Scientist: We start with a nanobody against a bacterial MazG-like NTP pyrophosphohydrolase domain.

The target sequence is MNKKTVSINELIKVCYAIARSKGWWDRRRSDAELIALMHSELSEALEALREHKPKEELAEELADCCIRIFDYCGRKKIDLERAILKKIEKNKNRPYRHGNKKY

The starting nanobody is QVQLQESGGGLVQPGGSLRLSCAASGSIFALPRQGWYRQTPGNQRELVATIKSFGGTKYADSLKGRFTISRENAENTVYLQMNSLKPEDTAIYYCKYKTMSPGFGPQYYWGQGTQVTVSS

Predicted complex (target, then binder):
Amino acid sequence: MNKKTVSINELIKVCYAIARSKGWWDRRRSDAELIALMHSELSEALEALREHKPKEELAEELADCCIRIFDYCGRKKIDLERAILKKIEKNKNRPYRHGNKKY
Amino acid sequence: QVQLQESGGGLVQPGGSLRLSCAASGSIFALPRQGWYRQTPGNQRELVATIKSFGGTKYADSLKGRFTISRENAENTVYLQMNSLKPEDTAIYYCKYKTMSPGFGPQYYWGQGTQVTVSS
Repeated sequence: MNKKTVSINELIKVCYAIARSKGWWDRRRSDAELIALMHSELSEALEALREHKPKEELAEELADCCIRIFDYCGRKKIDLERAILKKIEKNKNRPYRHGNKKY
Repeated sequence: QVQLQESGGGLVQPGGSLRLSCAASGSIFALPRQGWYRQTPGNQRELVATIKSFGGTKYADSLKGRFTISRENAENTVYLQMNSLKPEDTAIYYCKYKTMSPGFGPQYYWGQGTQVTVSS
């Protein structure tokens, strides 16, 4: 049985649909507030590490951060998948250790 | 500066119910998490429940379905519905807010506490 891969674009659509269905977008929020809420999930992840929480709790907080980013991109019509693929190609062409510093 | 004020505490008979609320004054830039803690004499504050801005909730294992945390759409007010109250629920209940500052650093605020007493 072949497993189907899930694209970032598919995850974005799902995250945004769920957020809309739960009324998240019924209240206006500035882009700055939304970015701060993404940061807050990394703050939760850091707390989990400092408190020696199980890896499952760390994974949950990292997933929450991704979900906020995907929801935001779905709402704002940002083609994040394309942006990621472009950055990956750029990083493949980067010299080893940035040319041992550089340029 | 954010200031928090709990309300809804008091004396109640065993088996009864109370609804606590916590309101914030002052300007809040972002409010990712709100929670309730309680403290008995001689003990540290213990977690009762937390709620995140996307609605995810966590509860202390010992409270198993008797307590429900919720918030209003405005997200500056958090509630704790306490049902089937027992004498061991007697404590001072505190709300706690985690905010993000304009510089995106976390800030933590505690309320002053509200007494809940469960006694016949």

Numbering runs sequentially along each chain, with no antibody scheme. How does the binder sit?

Colleague: All structures and binding effects here are computed, not measured. The binder lies across a largely acidic, helical surface. In its CDR1, F29 rests on the target's A32, E33 and A36, while R33 forms salt bridges with the target's E44 and E47. In CDR2, K52 pairs with the target's E41, E61 and D64. In CDR3, M100 lies against the target's H39 and S40, beside a contact from the binder's K98 to the target's S43, E44 and E47.

Scientist: Are the edits P32I, F54D and K98Y together predicted to strengthen or weaken binding?

Colleague: To weaken it greatly. Originally, P32 in CDR1 rests on the target's L37 and S40, F54 in CDR2 covers the target's W24 and R68, and K98 supplies a positive charge. The variant has no reliable pose. Losing a lysine and adding an aspartate may suit this acidic surface poorly, but no single edit can be blamed. The starting design remains the current lead.

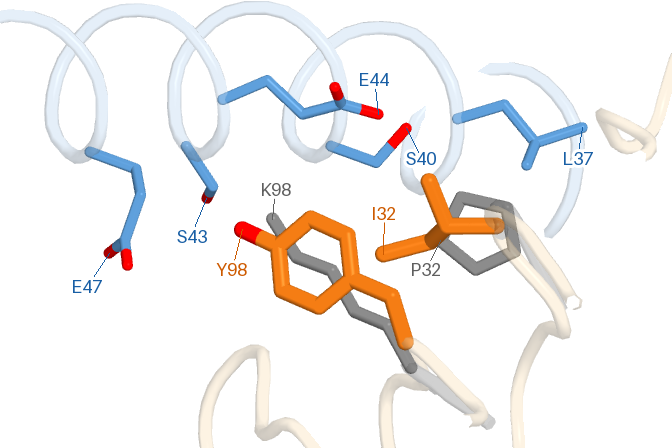
K98Y and P32I near the target's L37, S40, E44 and E47, with old side chains gray, new ones orange and target residues blue. Throughout, dashed lines are the polar contacts of just the one model drawn; the text goes by what most predictions agree on, which may be fewer bonds.

Scientist: Which direction does predicted binding move with K58R in CDR2?

Colleague: It stays about flat. Lysine pairs with the target's E57 and E61, arginine with E57 and E60. The binder's A30 also gains contact with the target's L37. Trading one acidic partner for another seems an even exchange, and the edit is left out.

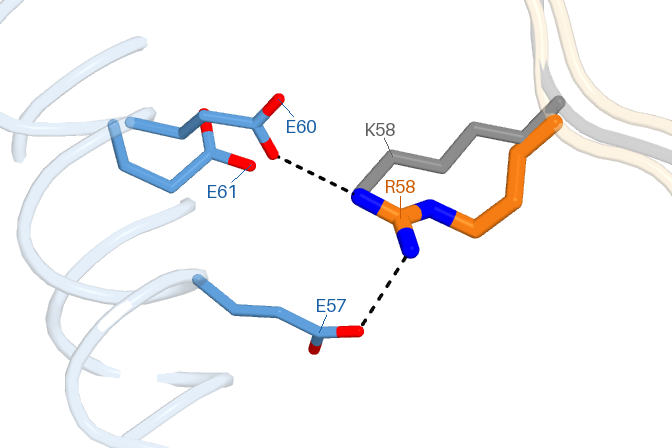
K58R with the target's E57, E60 and E61.

Scientist: With K52G, S53K and K98R, is the binder expected to become less sticky?

Colleague: Yes, far less, and it has no dependable pose. Glycine cannot make K52's salt bridges. Beside it in CDR2, S53 touches the target's W24 and hydrogen-bonds to R68, where a lysine could meet repulsion. K98R keeps the charge but changes its shape. Any of these could contribute, and none is kept.

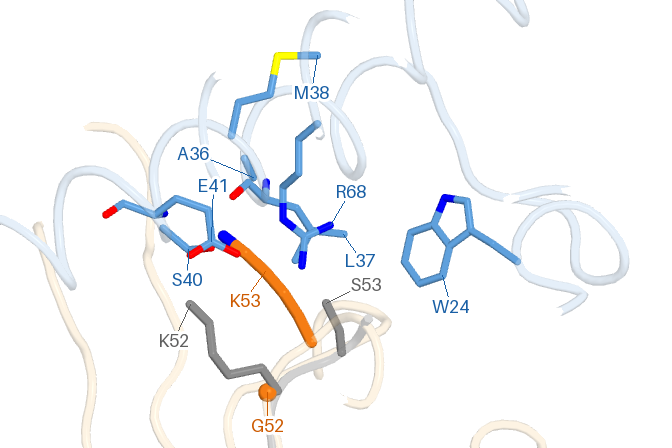
S53K and K52G laid onto the earlier design's pose, near the target's W24, E41 and R68.

Scientist: Does F54R improve predicted binding?

Colleague: Yes. Like phenylalanine, arginine lies against the target's W24 and R68, but it adds a salt bridge to the target's D71. The binder's A30 also meets the target's L37. Arginine's long stem and flat tip probably preserve the packing, while the new pairing outweighs the nearby positive charge of R68. This becomes the current lead.

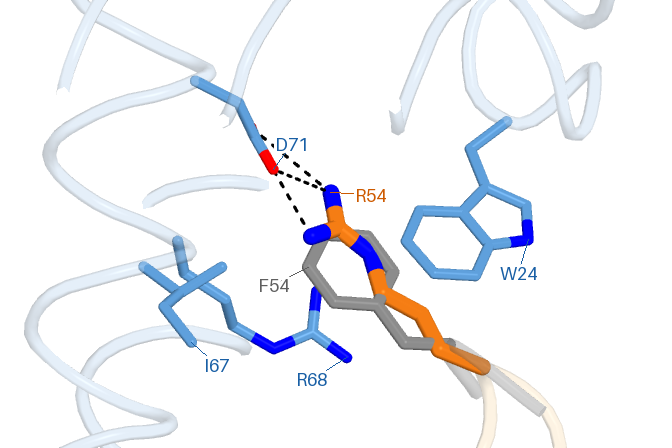
F54R with the target's W24, I67, R68 and D71.

Scientist: On that design, is K58R predicted to strengthen or weaken binding?

Colleague: Neither; it stays about the same. Both side chains pair with the target's E57, and arginine also comes near the target's positively charged K53. With no new acidic partner, there seems little to gain. The current lead keeps K58.

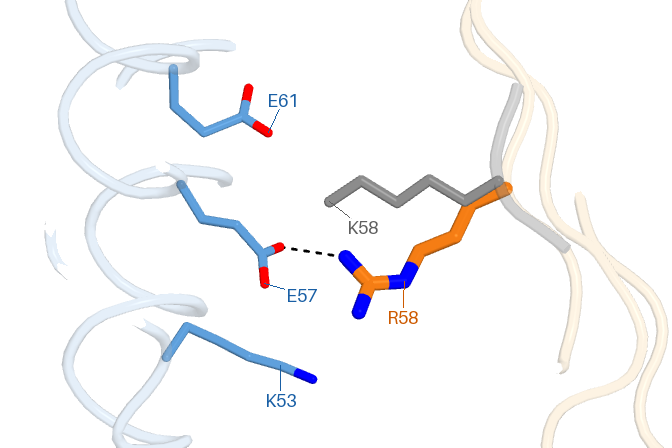
K58R with the target's K53, E57 and E61.

Scientist: Which way does R54D move predicted binding?

Colleague: Sharply downward. The packing on the target's W24 and R68 disappears, as does the bridge to D71, and the short aspartate sits near the target's E41 and D64. The binder's A30 and R33 lose packing too. Lost coverage and repulsion between acids probably both matter. R54 stays.

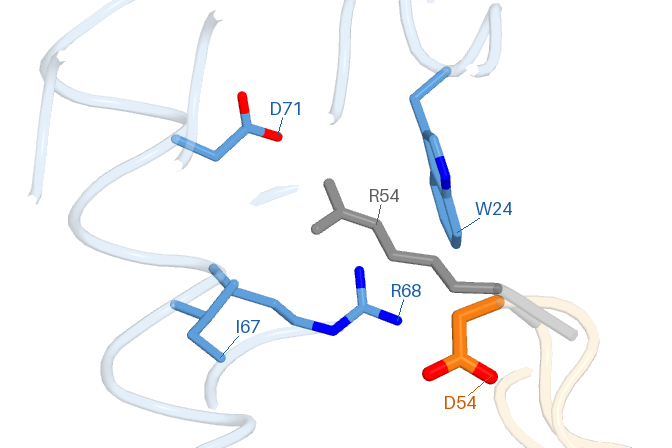
R54D with the target's W24, I67, R68 and D71.

Scientist: Does the model make the binder less sticky with Y108F in CDR3?

Colleague: No, about equally sticky. Tyrosine hydrogen-bonds to the target's E47, whereas phenylalanine, lacking the hydroxyl, only grazes it. That bond seems to add little, perhaps because the binder's R33 and K98 already engage E47. The current lead is unchanged.

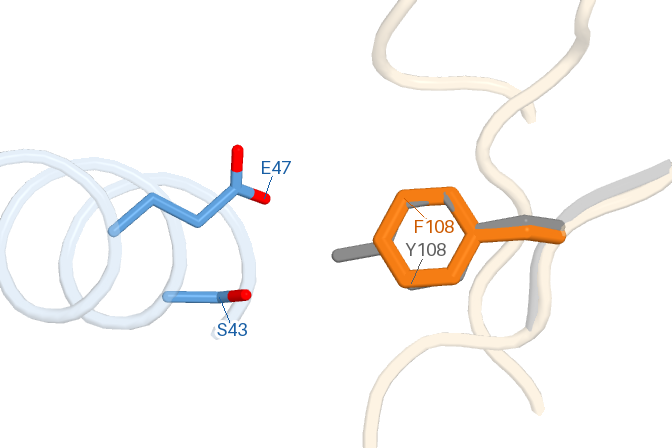
Y108F with the target's S43 and E47.

Scientist: Do R33V, R54N and P106A improve computed binding?

Colleague: No, they make it much worse. V33 loses the bridges to the target's E44 and E47, and N54 gives up the target's W24 and D71, only brushing E41, D64 and R68. Position 106 in CDR3 hardly reaches the target's S43 either way. The binder's F104 gains packing on the target's I35 and A36, but losing both arginines probably outweighs that. None of these edits carries forward.

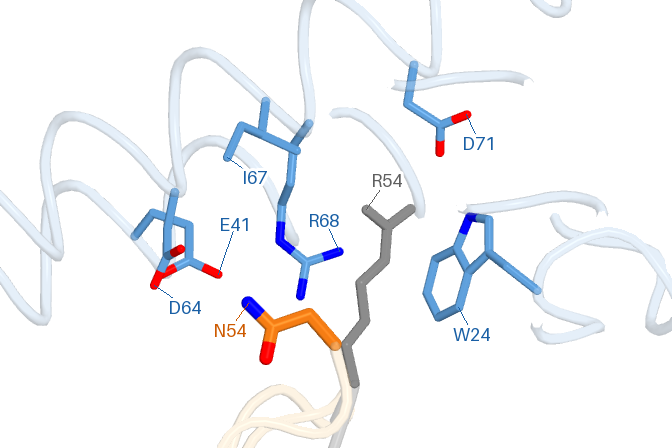
R54N with the target's W24, E41, D64, R68 and D71.

Scientist: Is P32S predicted to strengthen or weaken binding?

Colleague: To strengthen it. Serine itself makes less contact, only skimming the target's L37 and S40, where proline packs. The gains are elsewhere: the binder's A30 makes a backbone hydrogen bond to the target's E33, and M100 adds packing on the target's A36 and S43. Replacing rigid proline with a small residue may let the loops settle better. This is now the current lead.

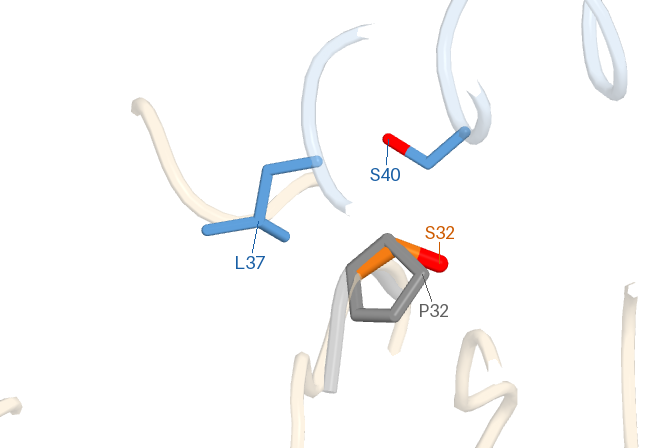
P32S with the target's L37 and S40.

Scientist: Where does predicted binding go with K58R, F104A and G105Q?

Colleague: Upward. R58 lies against the target's E57 and pairs with E57 and E60, in place of lysine's E57 and E61. In CDR3, F104 has by now no stable contact, whereas the smaller A104 rests on the target's H39. Neither glycine nor glutamine at 105 engages the target steadily. K58R alone is neutral in earlier designs, but that doesn't settle which edit helps here. All three enter the current lead.

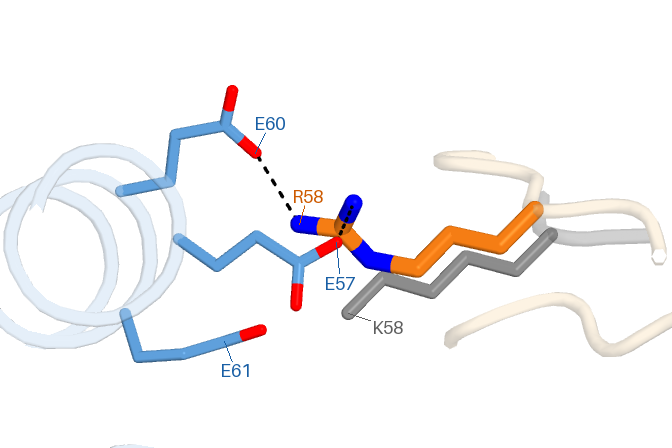
K58R with the target's E57, E60 and E61.

Scientist: With A30T, S32R and R58V, is the binder expected to become less sticky?

Colleague: Yes, much less. T30 keeps alanine's contact with the target's L37. Unlike the small serine, R32 presses on the target's S40 and E44 and bridges to E41 and E61, though close to R68. V58 loses the target's E57 and E60. The pose shifts, the binder's K52 loses the target's E41, and F29 and M100 leave the target's A36. New salt bridges apparently cannot repay that disruption, so the edits are dropped.

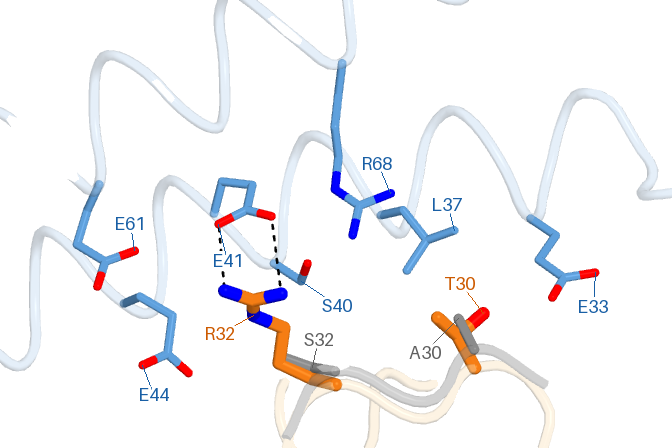
S32R and A30T near the target's L37, S40, E41, E61 and R68.

Scientist: Does K98Y by itself improve predicted binding?

Colleague: No, it makes it far worse. Tyrosine rests on the target's S40 and E44, but lysine's hydrogen bond to S43 and bridges to E44 and E47 are gone. The binder's R33 loses its packing on E44 and trades E47 for the target's E61, and Y108 also releases E47. A new bond from the binder's S32 to the target's S40 doesn't compensate. The ring seems to upset a whole polar network, so K98 stays.

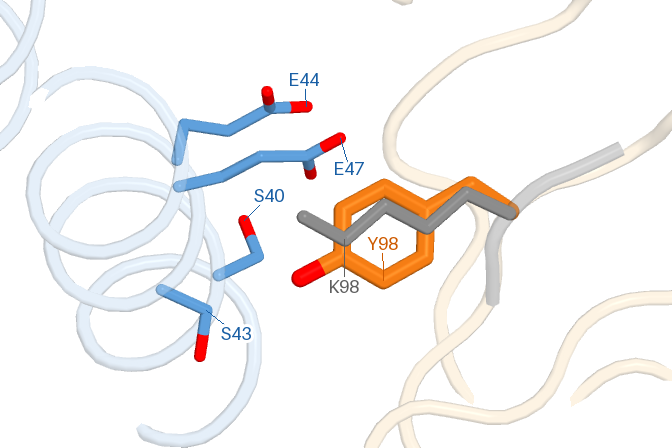
K98Y with the target's S40, S43, E44 and E47.

Scientist: Are F29D, K52N and R54L predicted to strengthen or weaken binding?

Colleague: To weaken it greatly. D29 replaces an aromatic contact with a negative charge beside the target's E33. N52 offers a hydrogen bond to the target's D64 in place of lysine's salt bridges. L54 lies on the target's D64 and R68 but misses W24 and D71. Each looks costly, though their shares are unknown. The current lead stands.

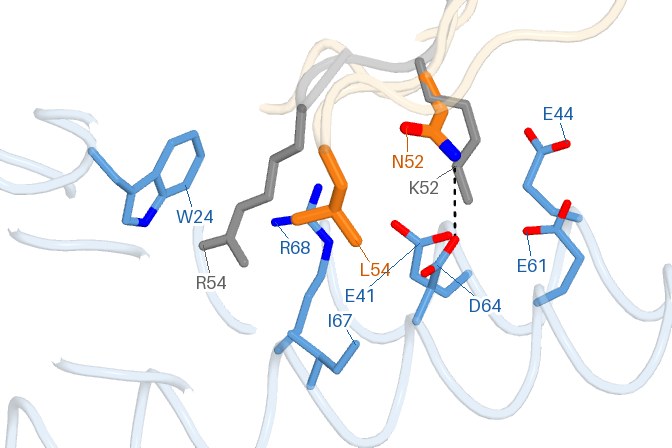
R54L and K52N near the target's W24, E41, E61, D64 and R68.

Scientist: Which direction does predicted binding move with M100G?

Colleague: Downward. Methionine spans the target's A36, H39 and S40, while glycine makes no lasting contact. The binder's R33 also loses its bridge to the target's E47. Filling that patch probably helps steady the neighbouring contacts, and M100 is retained.

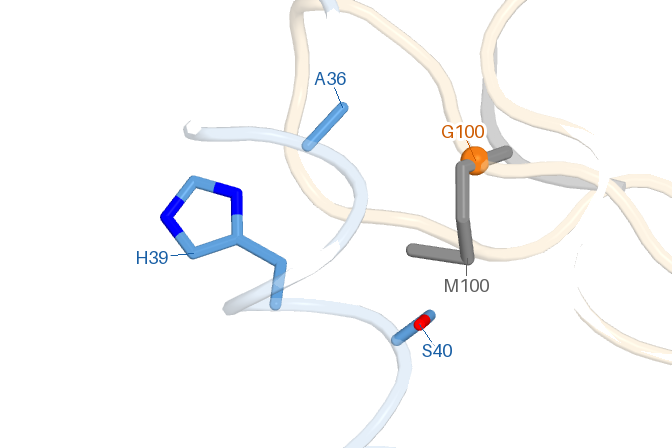
M100G with the target's A36, H39 and S40.

Scientist: Do A30N, R33D and M100K make the modelled binder less sticky?

Colleague: Yes, far less, with no trustworthy pose to inspect. In the current lead, A30 touches the target's greasy L37, R33 pairs with the target's E44 and E47, and M100 covers a largely uncharged patch. Reversing the charge at 33 is a plausible cause, but the other edits also put polar groups at packing sites. All are set aside.

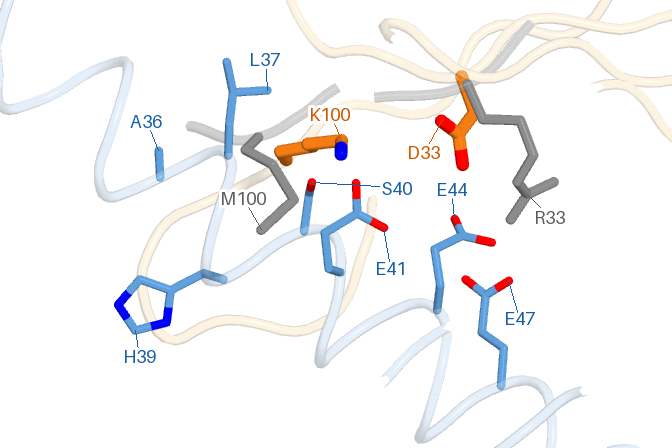
M100K and R33D laid onto the earlier design's pose, near the target's A36, H39, S40, E44 and E47.

Scientist: Does K98E improve predicted binding?

Colleague: No, it makes it worse. Glutamate loses lysine's bonds and sits near the target's negative E47, which the binder's Y108 also releases. However, the binder's K52 picks up the target's E44, and framework E75 pairs with the target's R29. Those gains may explain why the setback is milder than with tyrosine, so charge alone seems not to tell the whole story. K98 remains.

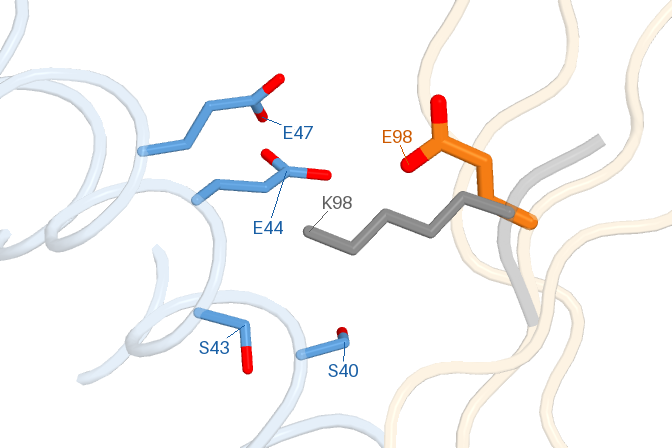
K98E with the target's S40, S43, E44 and E47.

Scientist: Is M100Y predicted to strengthen or weaken binding?

Colleague: To weaken it greatly. Tyrosine keeps the target's S40 and hydrogen-bonds to S43, but abandons A36 and H39. The binder's F29 also leaves A36, and R33 loses its packing on the target's E44 and its bridge to E47. A stiff, bulky ring probably cannot follow the surface as methionine does. The edit isn't kept.

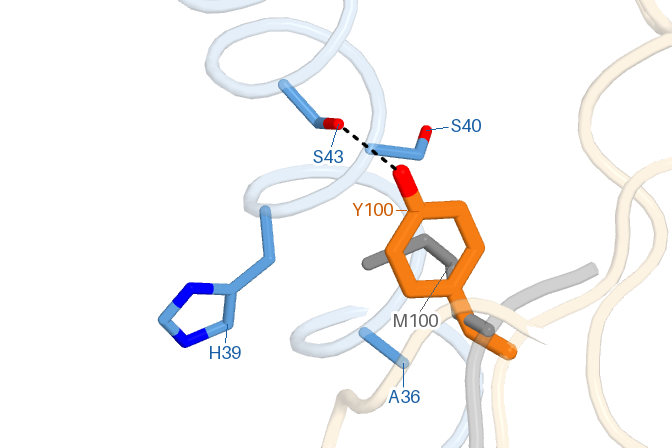
M100Y with the target's A36, H39, S40 and S43.

Scientist: Which way does S53N move predicted binding?

Colleague: Nowhere much. Serine and asparagine both hydrogen-bond to the target's R68, so either small, neutral polar residue seems to serve. The current lead keeps serine.

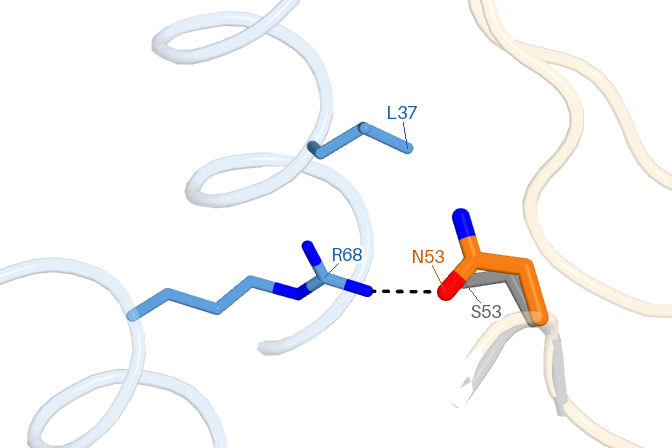
S53N with the target's L37 and R68.

Scientist: With M100V, is the binder expected to become less sticky?

Colleague: Yes, less sticky. Valine keeps methionine's contacts with the target's A36 and S40 but misses H39. Being hydrophobic is apparently not enough when the side chain is short and branched. M100 stays.

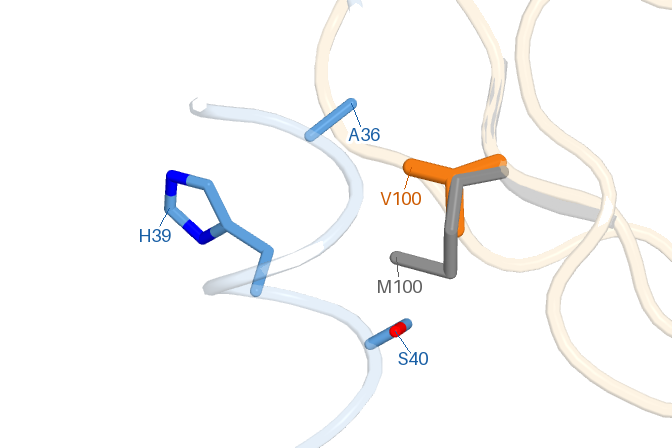
M100V with the target's A36, H39 and S40.

Scientist: Which design is best overall?

Colleague: The one carrying P32S, F54R, K58R, F104A and G105Q. It is predicted to bind far better than the start, and its modelled interface is confident.

Its sequence is QVQLQESGGGLVQPGGSLRLSCAASGSIFALSRQGWYRQTPGNQRELVATIKSRGGTRYADSLKGRFTISRENAENTVYLQMNSLKPEDTAIYYCKYKTMSPGAQPQYYWGQGTQVTVSS

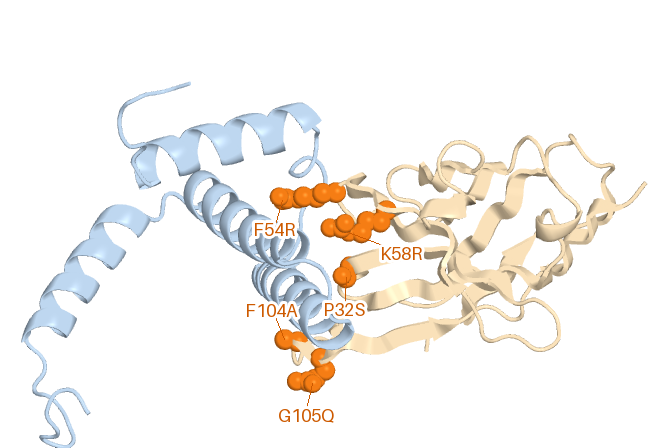
The whole final complex, with the target pale blue, the binder pale orange and side chains that differ from the start as orange spheres.

Scientist: So what does this target want from a binder?

Colleague: The predictions favor well-placed positive charges alongside closely fitted packing. The clearest preferences are binder lysine at 98 for the target's S43, E44 and E47, arginine at 54 to cover the target's W24 and R68 and reach D71, and long, flexible methionine at 100 across the target's A36, H39 and S40. The binder's R33 and K52 also hold acidic partners, and F29 packs around the target's A36, though evidence for these comes only from combined edits.

Small serine is favored over proline at binder position 32, and A104 and Q105 are supported only together with R58. There is latitude for serine or asparagine at 53, lysine or arginine at 58, and tyrosine or phenylalanine at 108. The predictions argue against acids at 54 or 98, tyrosine at 98 or 100, shortening the side chain at 100, and new contacts that come at the expense of those already holding the pose.